Tuning a nanobody against a Sphingomonas EthD family reductase

The target is an EthD family reductase from Sphingomonas: MYKIVCLIRRLPGVTPEAFRAHYEGVHAPLALSIMPALRSRVRRYVRRFPDPLAGQVDFDVMMEMWFDDKASHEAALADLSNPDVAARIAADEAHFLDRATMRVFAVEECDSLLP

The starting nanobody, numbered sequentially like the target, is: QVQLVESGGGLVQAGGSLTLSCVASGRTDSLSAMGWFRQAPGKEREFVAAIRWSLGYTNYADSVKGRFTISRDDAKNTVYLQMNSLKPEETAVYYCAASTFYRGWATEDDYNYWGQGTQVTVSS

Modelled complex:
């Protein structure tokens, strides 16, 4: 699996509740509706909203997308080469998230053996 | 911070060829894409071509497909635009652009770093 993690902050005028409501009710459904390559290739598309237990948490959501491999990930983003699709995604993001704060990386998982 | 410096612009006759170069410097390890835009006098800046940094996926404006080729040299942090069969209407300032965003690569809003531009003039 090729697993992508995005850390994203909300816009300053957006409450955490409004941020979550827009992501789940509008943005994620929009992405799946207008990005068929993403819809067909993503194996998991999840938003994780932190509930801080200690220290400062400097992001409002950890979004993950899982793909079979790196090539599948690149192919899933191919819909964004269409300027109308890219513009609709960007316009929706501008309502609720701070695009300049987006930090994106792939992860390598190292499991402990547990009883 | 990424700095972009274009070169290779100039005067060329219609039907001729020209190669543009763009050298990226600074924090280039976070680049997701680089590309070229152009702006003719009195017109909006328009997408020309782009290349994804990961697997080298390319994208071209319809008006340049088959005539222009974008490529990269990872060792030099350089992107090239080979322009063949140039037309007078392709006279413009050509801008190199780079993105550190995780999103599209076909619109101006997808790019957060820009060069100062290089003039290309195609004479009839």
């Amino acid at each position: 699996m090729y697993k992508i993690v995005c850390l994203i902050r909300r816009l300053p005028g957006v409450t955490p509740e409004a941020f979550r409501a827009h992501y789940e009710g509008v943005h994620a459904p929009l992405a799946l509706s207008i990005m068929p390559a993403l819809r067909s290739r993503v194996r998991r598309y999840v938003r994780r909203f932190p509930d801080p237990l200690a220290g400062q948490v400097d992001f409002d959501v950890m979004m993950e997308m899982w793909f079979d491999d790196k090539a599948s990930h690149e192919a899933a983003l191919a819909d964004l080469s269409n300027p109308d699709v890219a513009a609709r995604i960007a316009a929706d993001e501008a309502h609720f998230l701070d695009r300049a704060t987006m930090r994106v990386f792939a992860v390598e998982e190292c499991d402990s053996l547990l009883p | 911070q990424v700095q972009l410096v274009e070169s290779g612009g100039g005067l060329v006759q219609a039907g001729g060829s020209l190669t543009l170069s763009c050298v990226a410097s600074g924090r280039t390890d976070s680049l997701s894409a680089m590309g070229w835009f152009r702006q003719a006098p009195g017109k909006e800046r328009e997408f020309v071509a782009a290349i994804r940094w990961s697997l080298g996926y390319t994208n071209y404006a319809d008006s340049v497909k088959g005539r222009f080729t974008i490529s990269r040299d990872d060792a030099k942090n350089t992107v090239y635009l080979q322009m063949n069969s140039l037309k007078p209407e392709e006279t413009a300032v050509y801008y190199c652009a780079a993105s550190t965003f995780y999103r599209g690569w076909a619109t101006e809003d997808d790019y957060n770093y820009w060069g100062q531009g290089t003039q290309v003039t195609v004479s009839s």

All structures and binding outcomes here are computed, and none has been measured.

Trial 1 makes F101Y, Y102F and D110A in the nanobody's CDR3. The template, meaning the best design so far, is the starting sequence, which has no reliable docking position and so no contacts to assign. With these changes, predicted binding suffers. Moving a hydroxyl between neighboring rings and removing a negative charge leaves the placement unresolved.

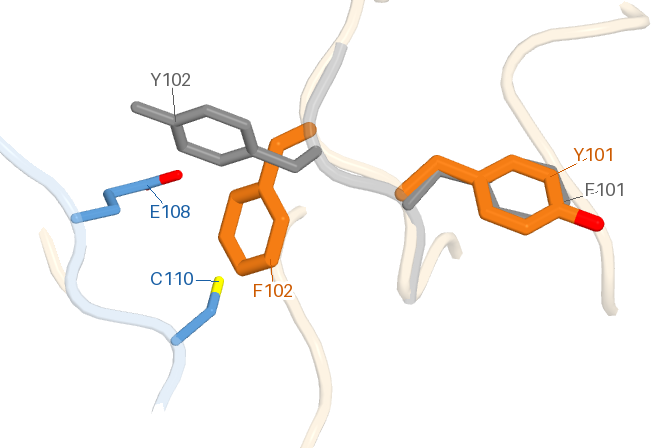
Y102F and F101Y near target Glu108 and Cys110, with the old binder laid onto the new pose, old side chains gray, new ones orange and target residues blue. These views use one predicted model apiece and draw its polar contacts as dashes; the text counts only contacts that most of the models share.

Trial 2 pairs Y57R in CDR2 with Y102N in CDR3, replacing two tyrosines with no known partners. The expected effect is to weaken binding. Both sites trade a ring for a more polar group, but the pose stays uncertain, so contacts offer no explanation.

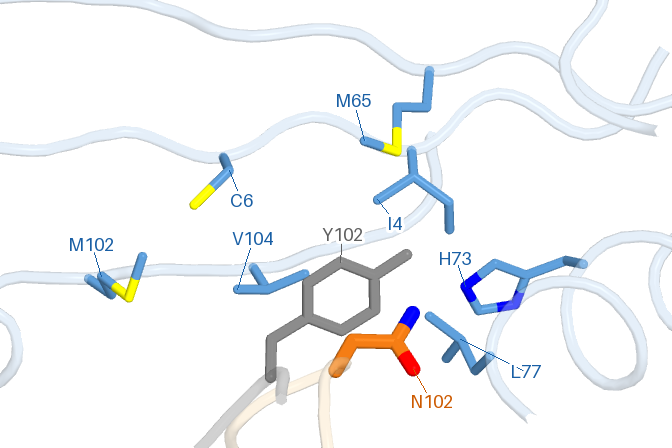
Y102N with target Met65, His73, Leu77 and Val104.

Trial 3 combines Y57H in CDR2 with G104V and D110L in CDR3, again without established contacts. Carrying these, the binder is predicted to attach less firmly. The added hydrophobic bulk in CDR3 brings no settled pose.

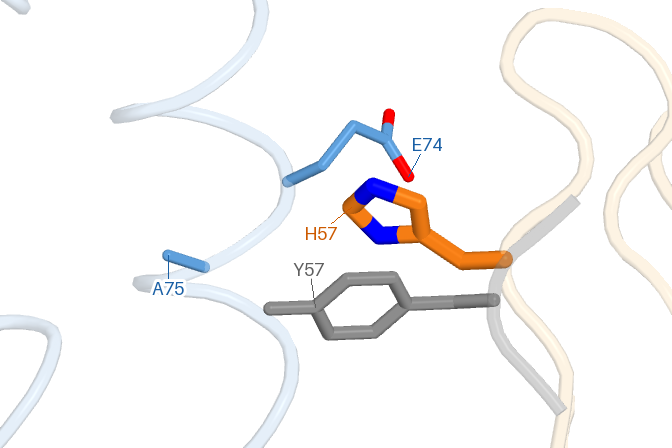
Y57H with target Glu74 and Ala75.

Trial 4 makes R52W and Y57D, both at CDR2 positions whose partners are unknown. This variant is modelled as a weaker binder than the template. The loop becomes more negative, and still no dependable interface emerges to interpret.

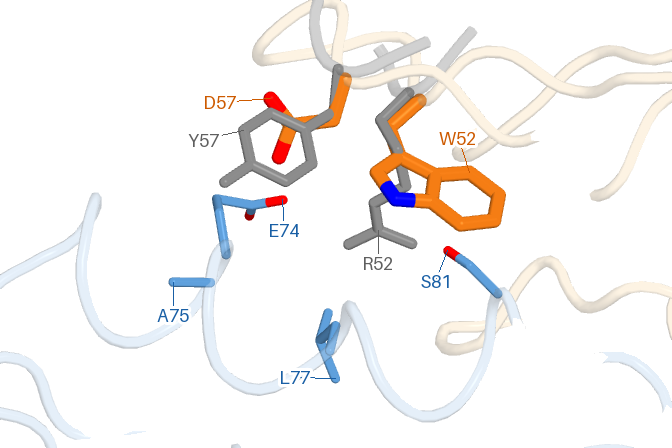
Y57D and R52W with target Glu74, Ala75, Leu77 and Ser81.

Trial 5 tries R52K in CDR2 and T107Y in CDR3, where the old residues likewise have no assigned contacts. Against the template, this is predicted to be a poorer binder. It keeps the positive charge and adds a ring, yet its placement remains unclear. The template stays.

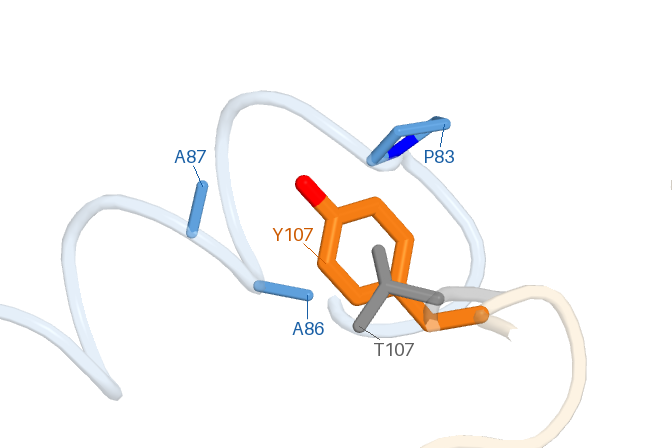
T107Y with target Pro83, Ala86 and Ala87.

Trial 6 makes L55F in CDR2 and R103T in CDR3, starting from the same unplaced template. Here predicted binding improves, and a definite pose appears. Phe55 rests against Glu74 and Leu77 on a target helix. Thr103 packs against target Ile89 and hydrogen bonds to Glu93, while its backbone bonds to Arg99. Threonine's methyl and hydroxyl plausibly suit this mixed nonpolar and polar spot, where arginine would be long and close to the target's own positive Arg99. The credit cannot be divided, and both changes enter the template.

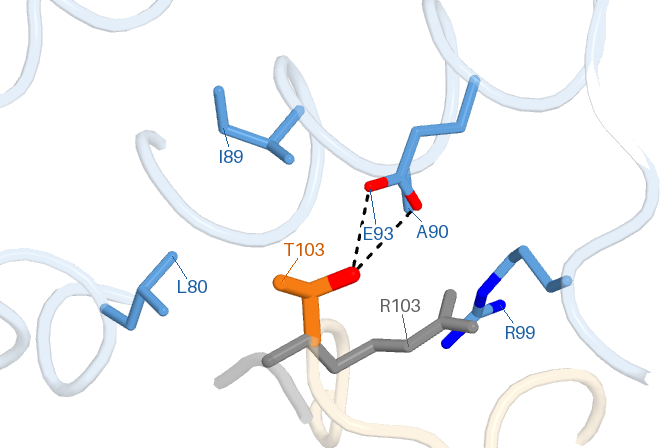
R103T with target Leu80, Ile89, Glu93 and Arg99.

Trial 7 makes Y102S and W105L in CDR3. Tyr102 reaches between the target's strand residues Met65 and Val104 and its helix residues His73 and Leu77, hydrogen bonding to His73. Trp105 lies against target Leu80 and Ser81 and bonds to the Leu80 backbone. The computed effect is to weaken binding greatly, and the pose is no longer trustworthy. Serine is probably too short to fill the tyrosine's space, and leucine lacks tryptophan's ring NH donor.

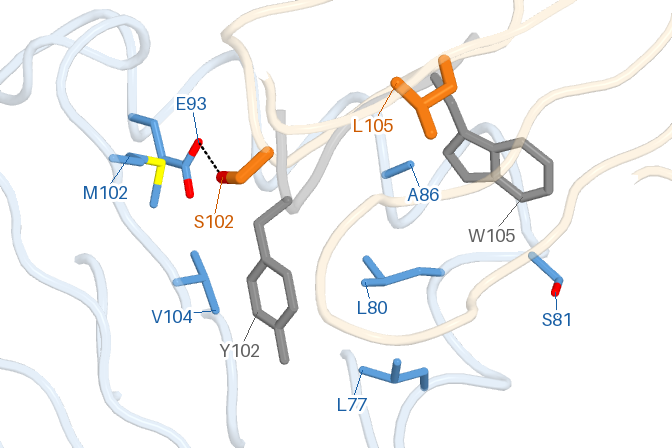
Y102S and W105L with target Leu77, Leu80, Ser81 and Val104.

Trial 8 puts Y102A and W105Y at the same positions, the tyrosine reaching toward the target's strands and the tryptophan on target Leu80 and Ser81. With this pair, the binder is expected to attach far less firmly, and it has no clear placement. Keeping an aromatic donor at 105 is not enough when 102 shrinks to a methyl group, though either change could be responsible.

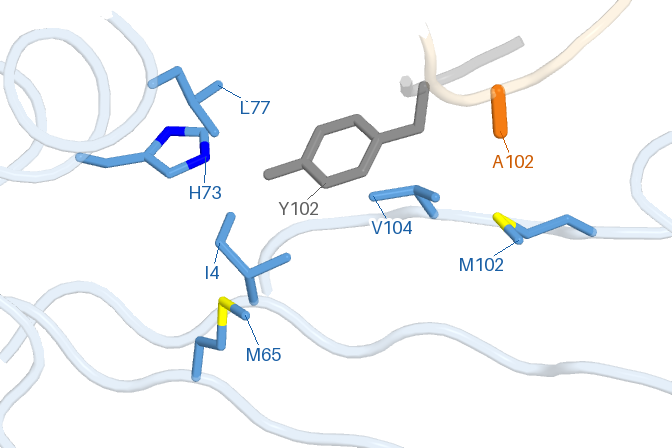
Y102A with target Met65, His73, Leu77 and Val104.

Trial 9 makes F101L and A106L in CDR3. Phe101 touches target Arg99 and Ala100, and Ala106 touches Pro83. The variant is predicted to be a stronger binder than the template. Leu101 keeps only Arg99, and Thr103 loses its backbone bond to that residue, but Leu106 now covers both Ser81 and Pro83. The longer nonpolar side chain may cover this helical surface better, although it is not tested alone. Both leucines are carried forward.

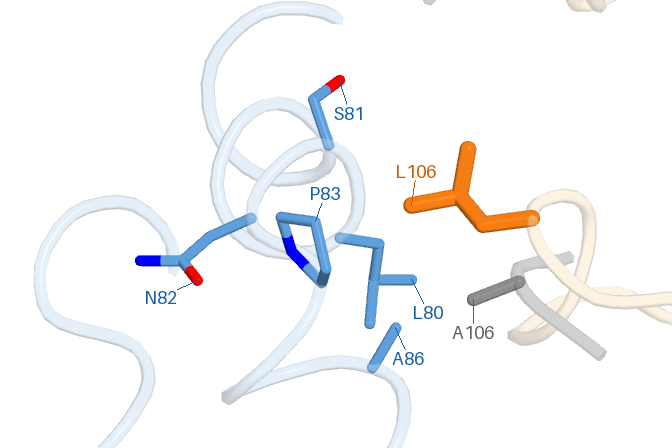
A106L with target Leu80, Ser81, Pro83 and Ala86.

Trial 10 combines F55L and W105Y. Phe55 now contacts target His73, Glu74 and Leu77, while Trp105 sits on Ser81 and bonds to the Leu80 backbone. Against the template, this is predicted to leave a much poorer binder, without a credible pose. Tyrosine holds its donor in a different place from tryptophan and may miss that backbone, but the return to leucine at 55 could also contribute.

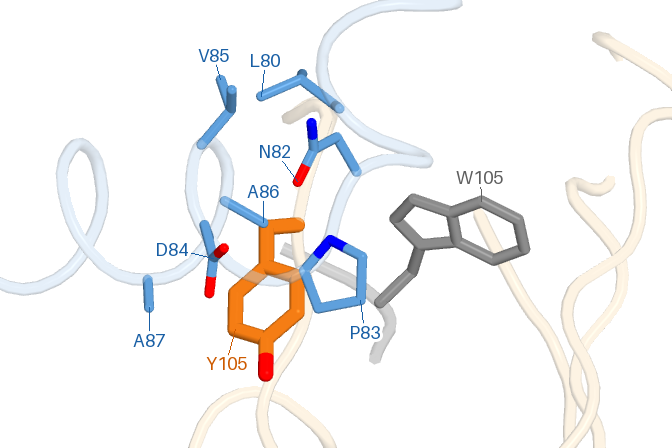
W105Y near target Leu80, Pro83 and Ala86, with the variant laid onto the earlier design's pose.

Trial 11 makes Y102S and W105I. Tyr102 has added target Cys6 to its earlier partners, and Trp105 still holds the Leu80 backbone. Predicted binding suffers badly, and the docking becomes uncertain. As in trial 7, both large rings and their hydrogen bonding geometry are gone, and a branched aliphatic residue apparently cannot compensate.

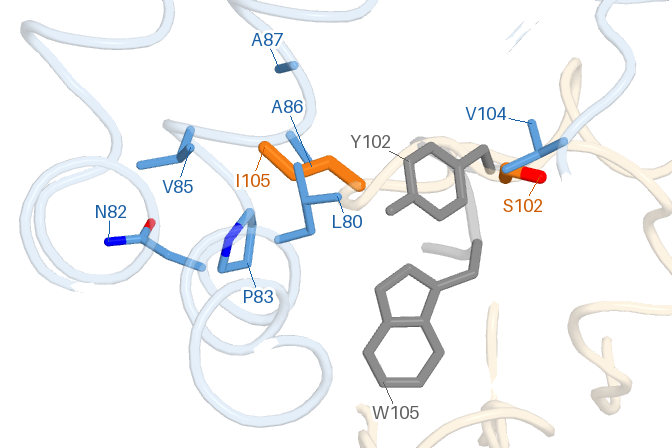
Y102S and W105I near target Leu80, Pro83 and Val104, with the variant laid onto the earlier design's pose.

Trial 12 makes L101S and T103Y. Leu101 leans on target Arg99, while Thr103 nestles against Leu80, Ile89 and Glu93 and hydrogen bonds to Glu93 and Arg99. These changes are expected to weaken binding sharply, and no reliable pose remains. Tyrosine may be too large for the threonine's niche, which would fit the unsettled designs carrying arginine there. Serine also offers less packing surface at 101.

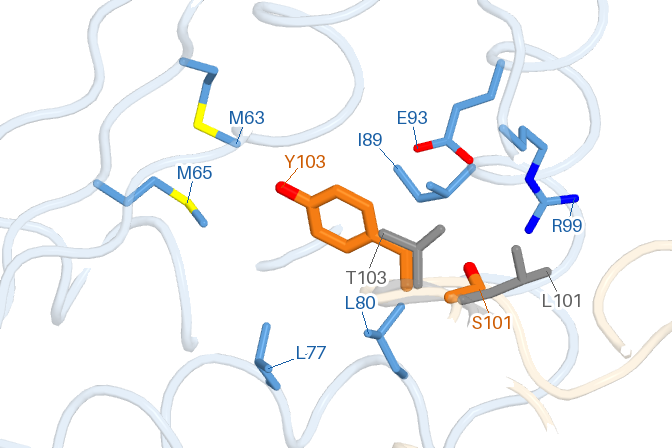
T103Y and L101S with target Leu80, Ile89, Glu93 and Arg99.

Trial 13 makes W53V and S54H in CDR2. Trp53 has no lasting contact with the target, and Ser54 only grazes its Glu74. Carrying these, the binder is predicted to attach more firmly. Neither new residue touches the target consistently, so contacts do not explain the gain, though an effect on loop shape is possible. Both join the template.

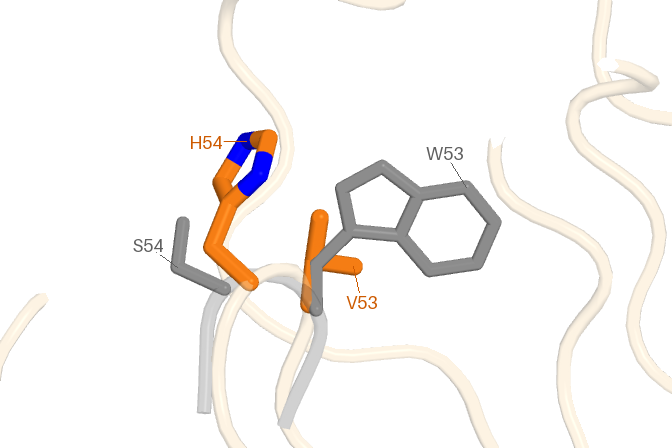
S54H and W53V, with no target residue close enough to draw.

Trial 14 pairs Y102S with G104L. Tyr102 packs against target Met65, His73, Leu77 and Val104 and bonds to His73, while Gly104 just brushes Arg99. The variant is modelled as a far weaker binder, with no convincing placement. This time Trp105 is intact, which adds to the case for Tyr102, although leucine at 104 could itself crowd or distort the loop.

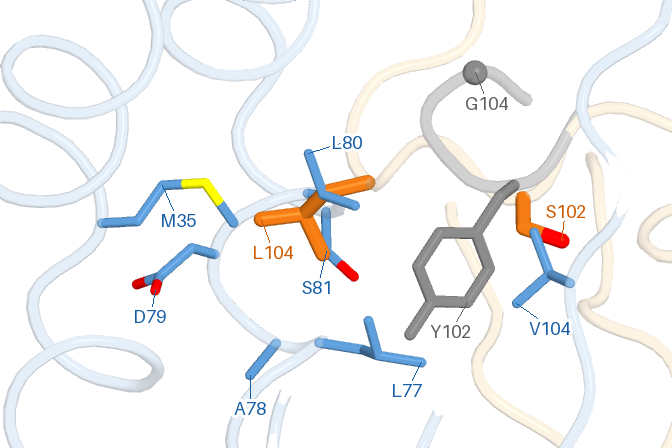
Y102S and G104L near target Leu77, Leu80 and Val104, with the variant laid onto the earlier design's pose.

Trial 15 makes R52V and F55I in CDR2. Arg52 lightly touches target Leu77 and Leu80, and Phe55 lies along His73, Glu74 and Leu77. Against the template, the prediction is a much poorer binder, and its position is unresolved. Both replacements branch close to the backbone and may lack the reach to meet this helix.

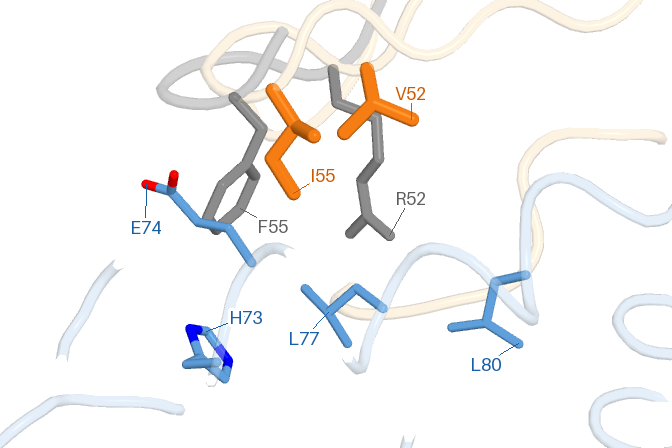
F55I and R52V with target His73, Glu74, Leu77 and Leu80.

Trial 16 combines L31I in CDR1 with F55L and L101P. Leu31 has no regular target partner, Phe55 covers target His73, Glu74 and Leu77, and Leu101 touches Arg99. Predicted binding suffers heavily, and the pose is lost. Proline restricts the backbone right beside Tyr102 and may misdirect it. Leucine at 55 also again accompanies an unplaced design, so the cause is ambiguous.

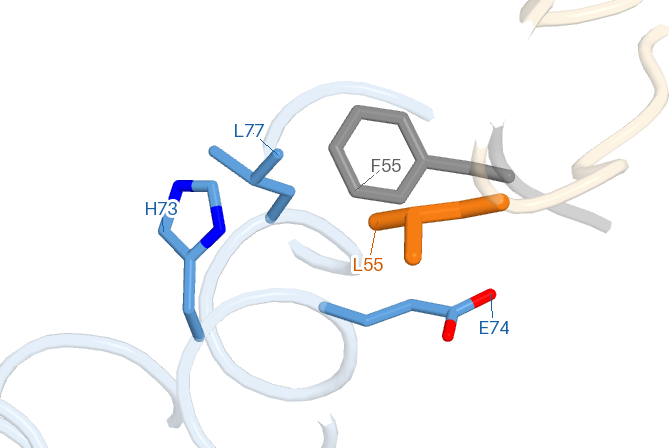
F55L near target His73, Glu74 and Leu77, with the variant laid onto the earlier design's pose.

Trial 17 makes G56H and L106K. The backbone of Gly56 hydrogen bonds to target Glu74, and Leu106 covers Ser81 and Pro83. The computed effect is to weaken binding greatly, although a pose survives. His56 makes no steady contact, and Lys106 trades the packing for a bond to the Ser81 backbone. Arg52 gains a salt bridge to Glu74 and Thr103 regains its backbone bond to Arg99, but Phe55 leaves His73 and Leu77, and Tyr57 loses its bond to the Glu74 backbone. Replacing glycine may shift CDR2, and the new polar contacts apparently do not repay what is lost.

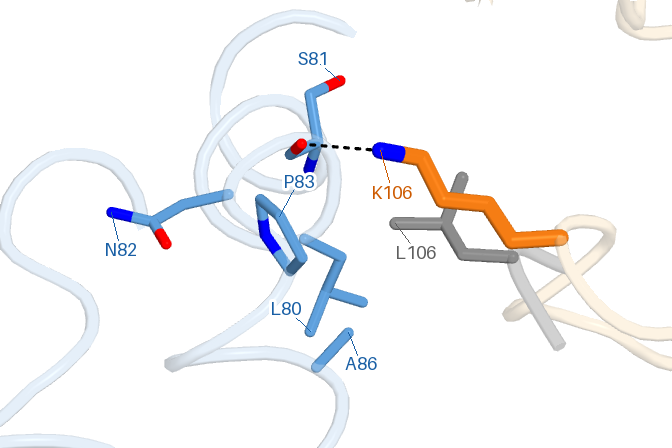
L106K with target Leu80, Ser81, Pro83 and Ala86.

Trial 18 makes F55E and T58N in CDR2 and N112D in CDR3. Phe55 contacts target His73, Glu74 and Leu77, while Thr58 and Asn112 have no consistent partners. With these changes, the binder is expected to attach more firmly. Glu55 still packs against Glu74 and Leu77, presumably through its methylene groups, so a ring is not essential here. Asn58 and Asp112 stay clear of the target. Trp105 regains packing on Leu80, while Tyr57 leaves Leu77 and Thr103 loses its packing on Glu93 and its bond to Arg99. These contacts do not clearly explain the gain, especially with an acid placed beside Glu74. All three changes are kept.

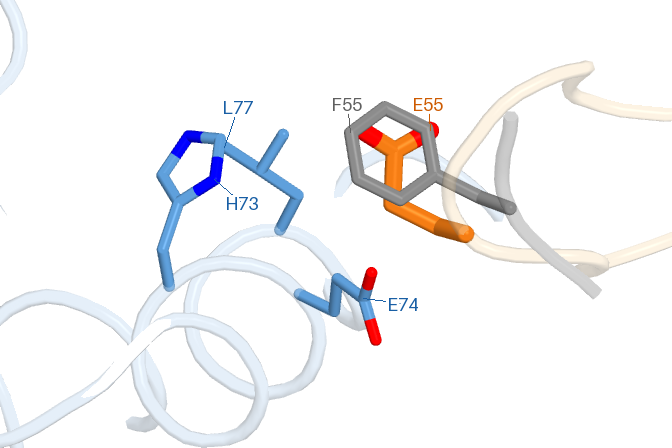
F55E with target His73, Glu74 and Leu77.

The design from trial 18 is the best overall, with a confidently modelled interface and far better predicted binding than the start. It carries W53V, S54H, F55E, T58N, F101L, R103T, A106L and N112D: QVQLVESGGGLVQAGGSLTLSCVASGRTDSLSAMGWFRQAPGKEREFVAAIRVHEGYNNYADSVKGRFTISRDDAKNTVYLQMNSLKPEETAVYYCAASTLYTGWLTEDDYDYWGQGTQVTVSS

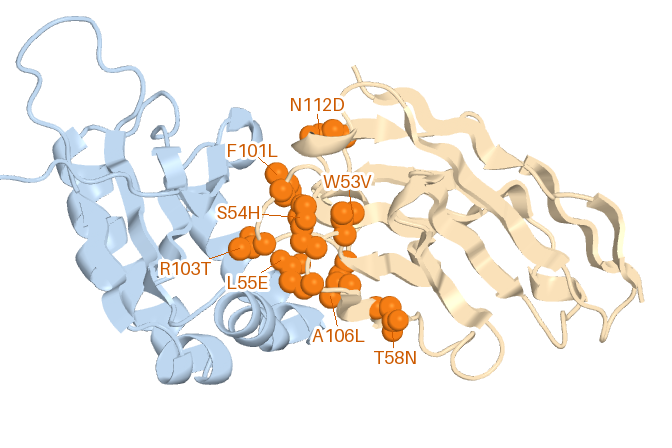
The whole final complex, with the target pale blue, the binder pale orange and side chains that differ from the start as orange spheres.

The predictions favor a binder whose CDR3 reaches past the target's helices to its strands. At nanobody position 102 they favor tyrosine, with a ring to pack against target Cys6, Met65, Leu77 and Val104 and a hydroxyl for His73. Position 103 suits a compact threonine that touches Leu80 and Ile89 and bonds to Glu93. Tryptophan at 105 covers Leu80 and Ser81 while bonding to the Leu80 backbone. Leucines at 101 and 106 supply nonpolar packing on Arg99 and on Ser81 and Pro83, respectively, and the nanobody's Asp110 forms a salt bridge with Arg99.

In CDR2, the favored designs have glutamate or phenylalanine at 55 against target Glu74 and Leu77, with glycine at 56. Tyr57 packs on Glu74 and Ala78 and bonds to the Glu74 backbone, while Asn59 bonds to the Ser81 backbone.

The predictions disfavor shrinking Tyr102, replacing Trp105, adding bulk at 56, 103 or 104, and using leucine or isoleucine at 55, serine or proline at 101, or lysine at 106. Every trial changes more than one residue, so these preferences are inferences from combinations, with the most repeated support going to keeping Tyr102 and Trp105.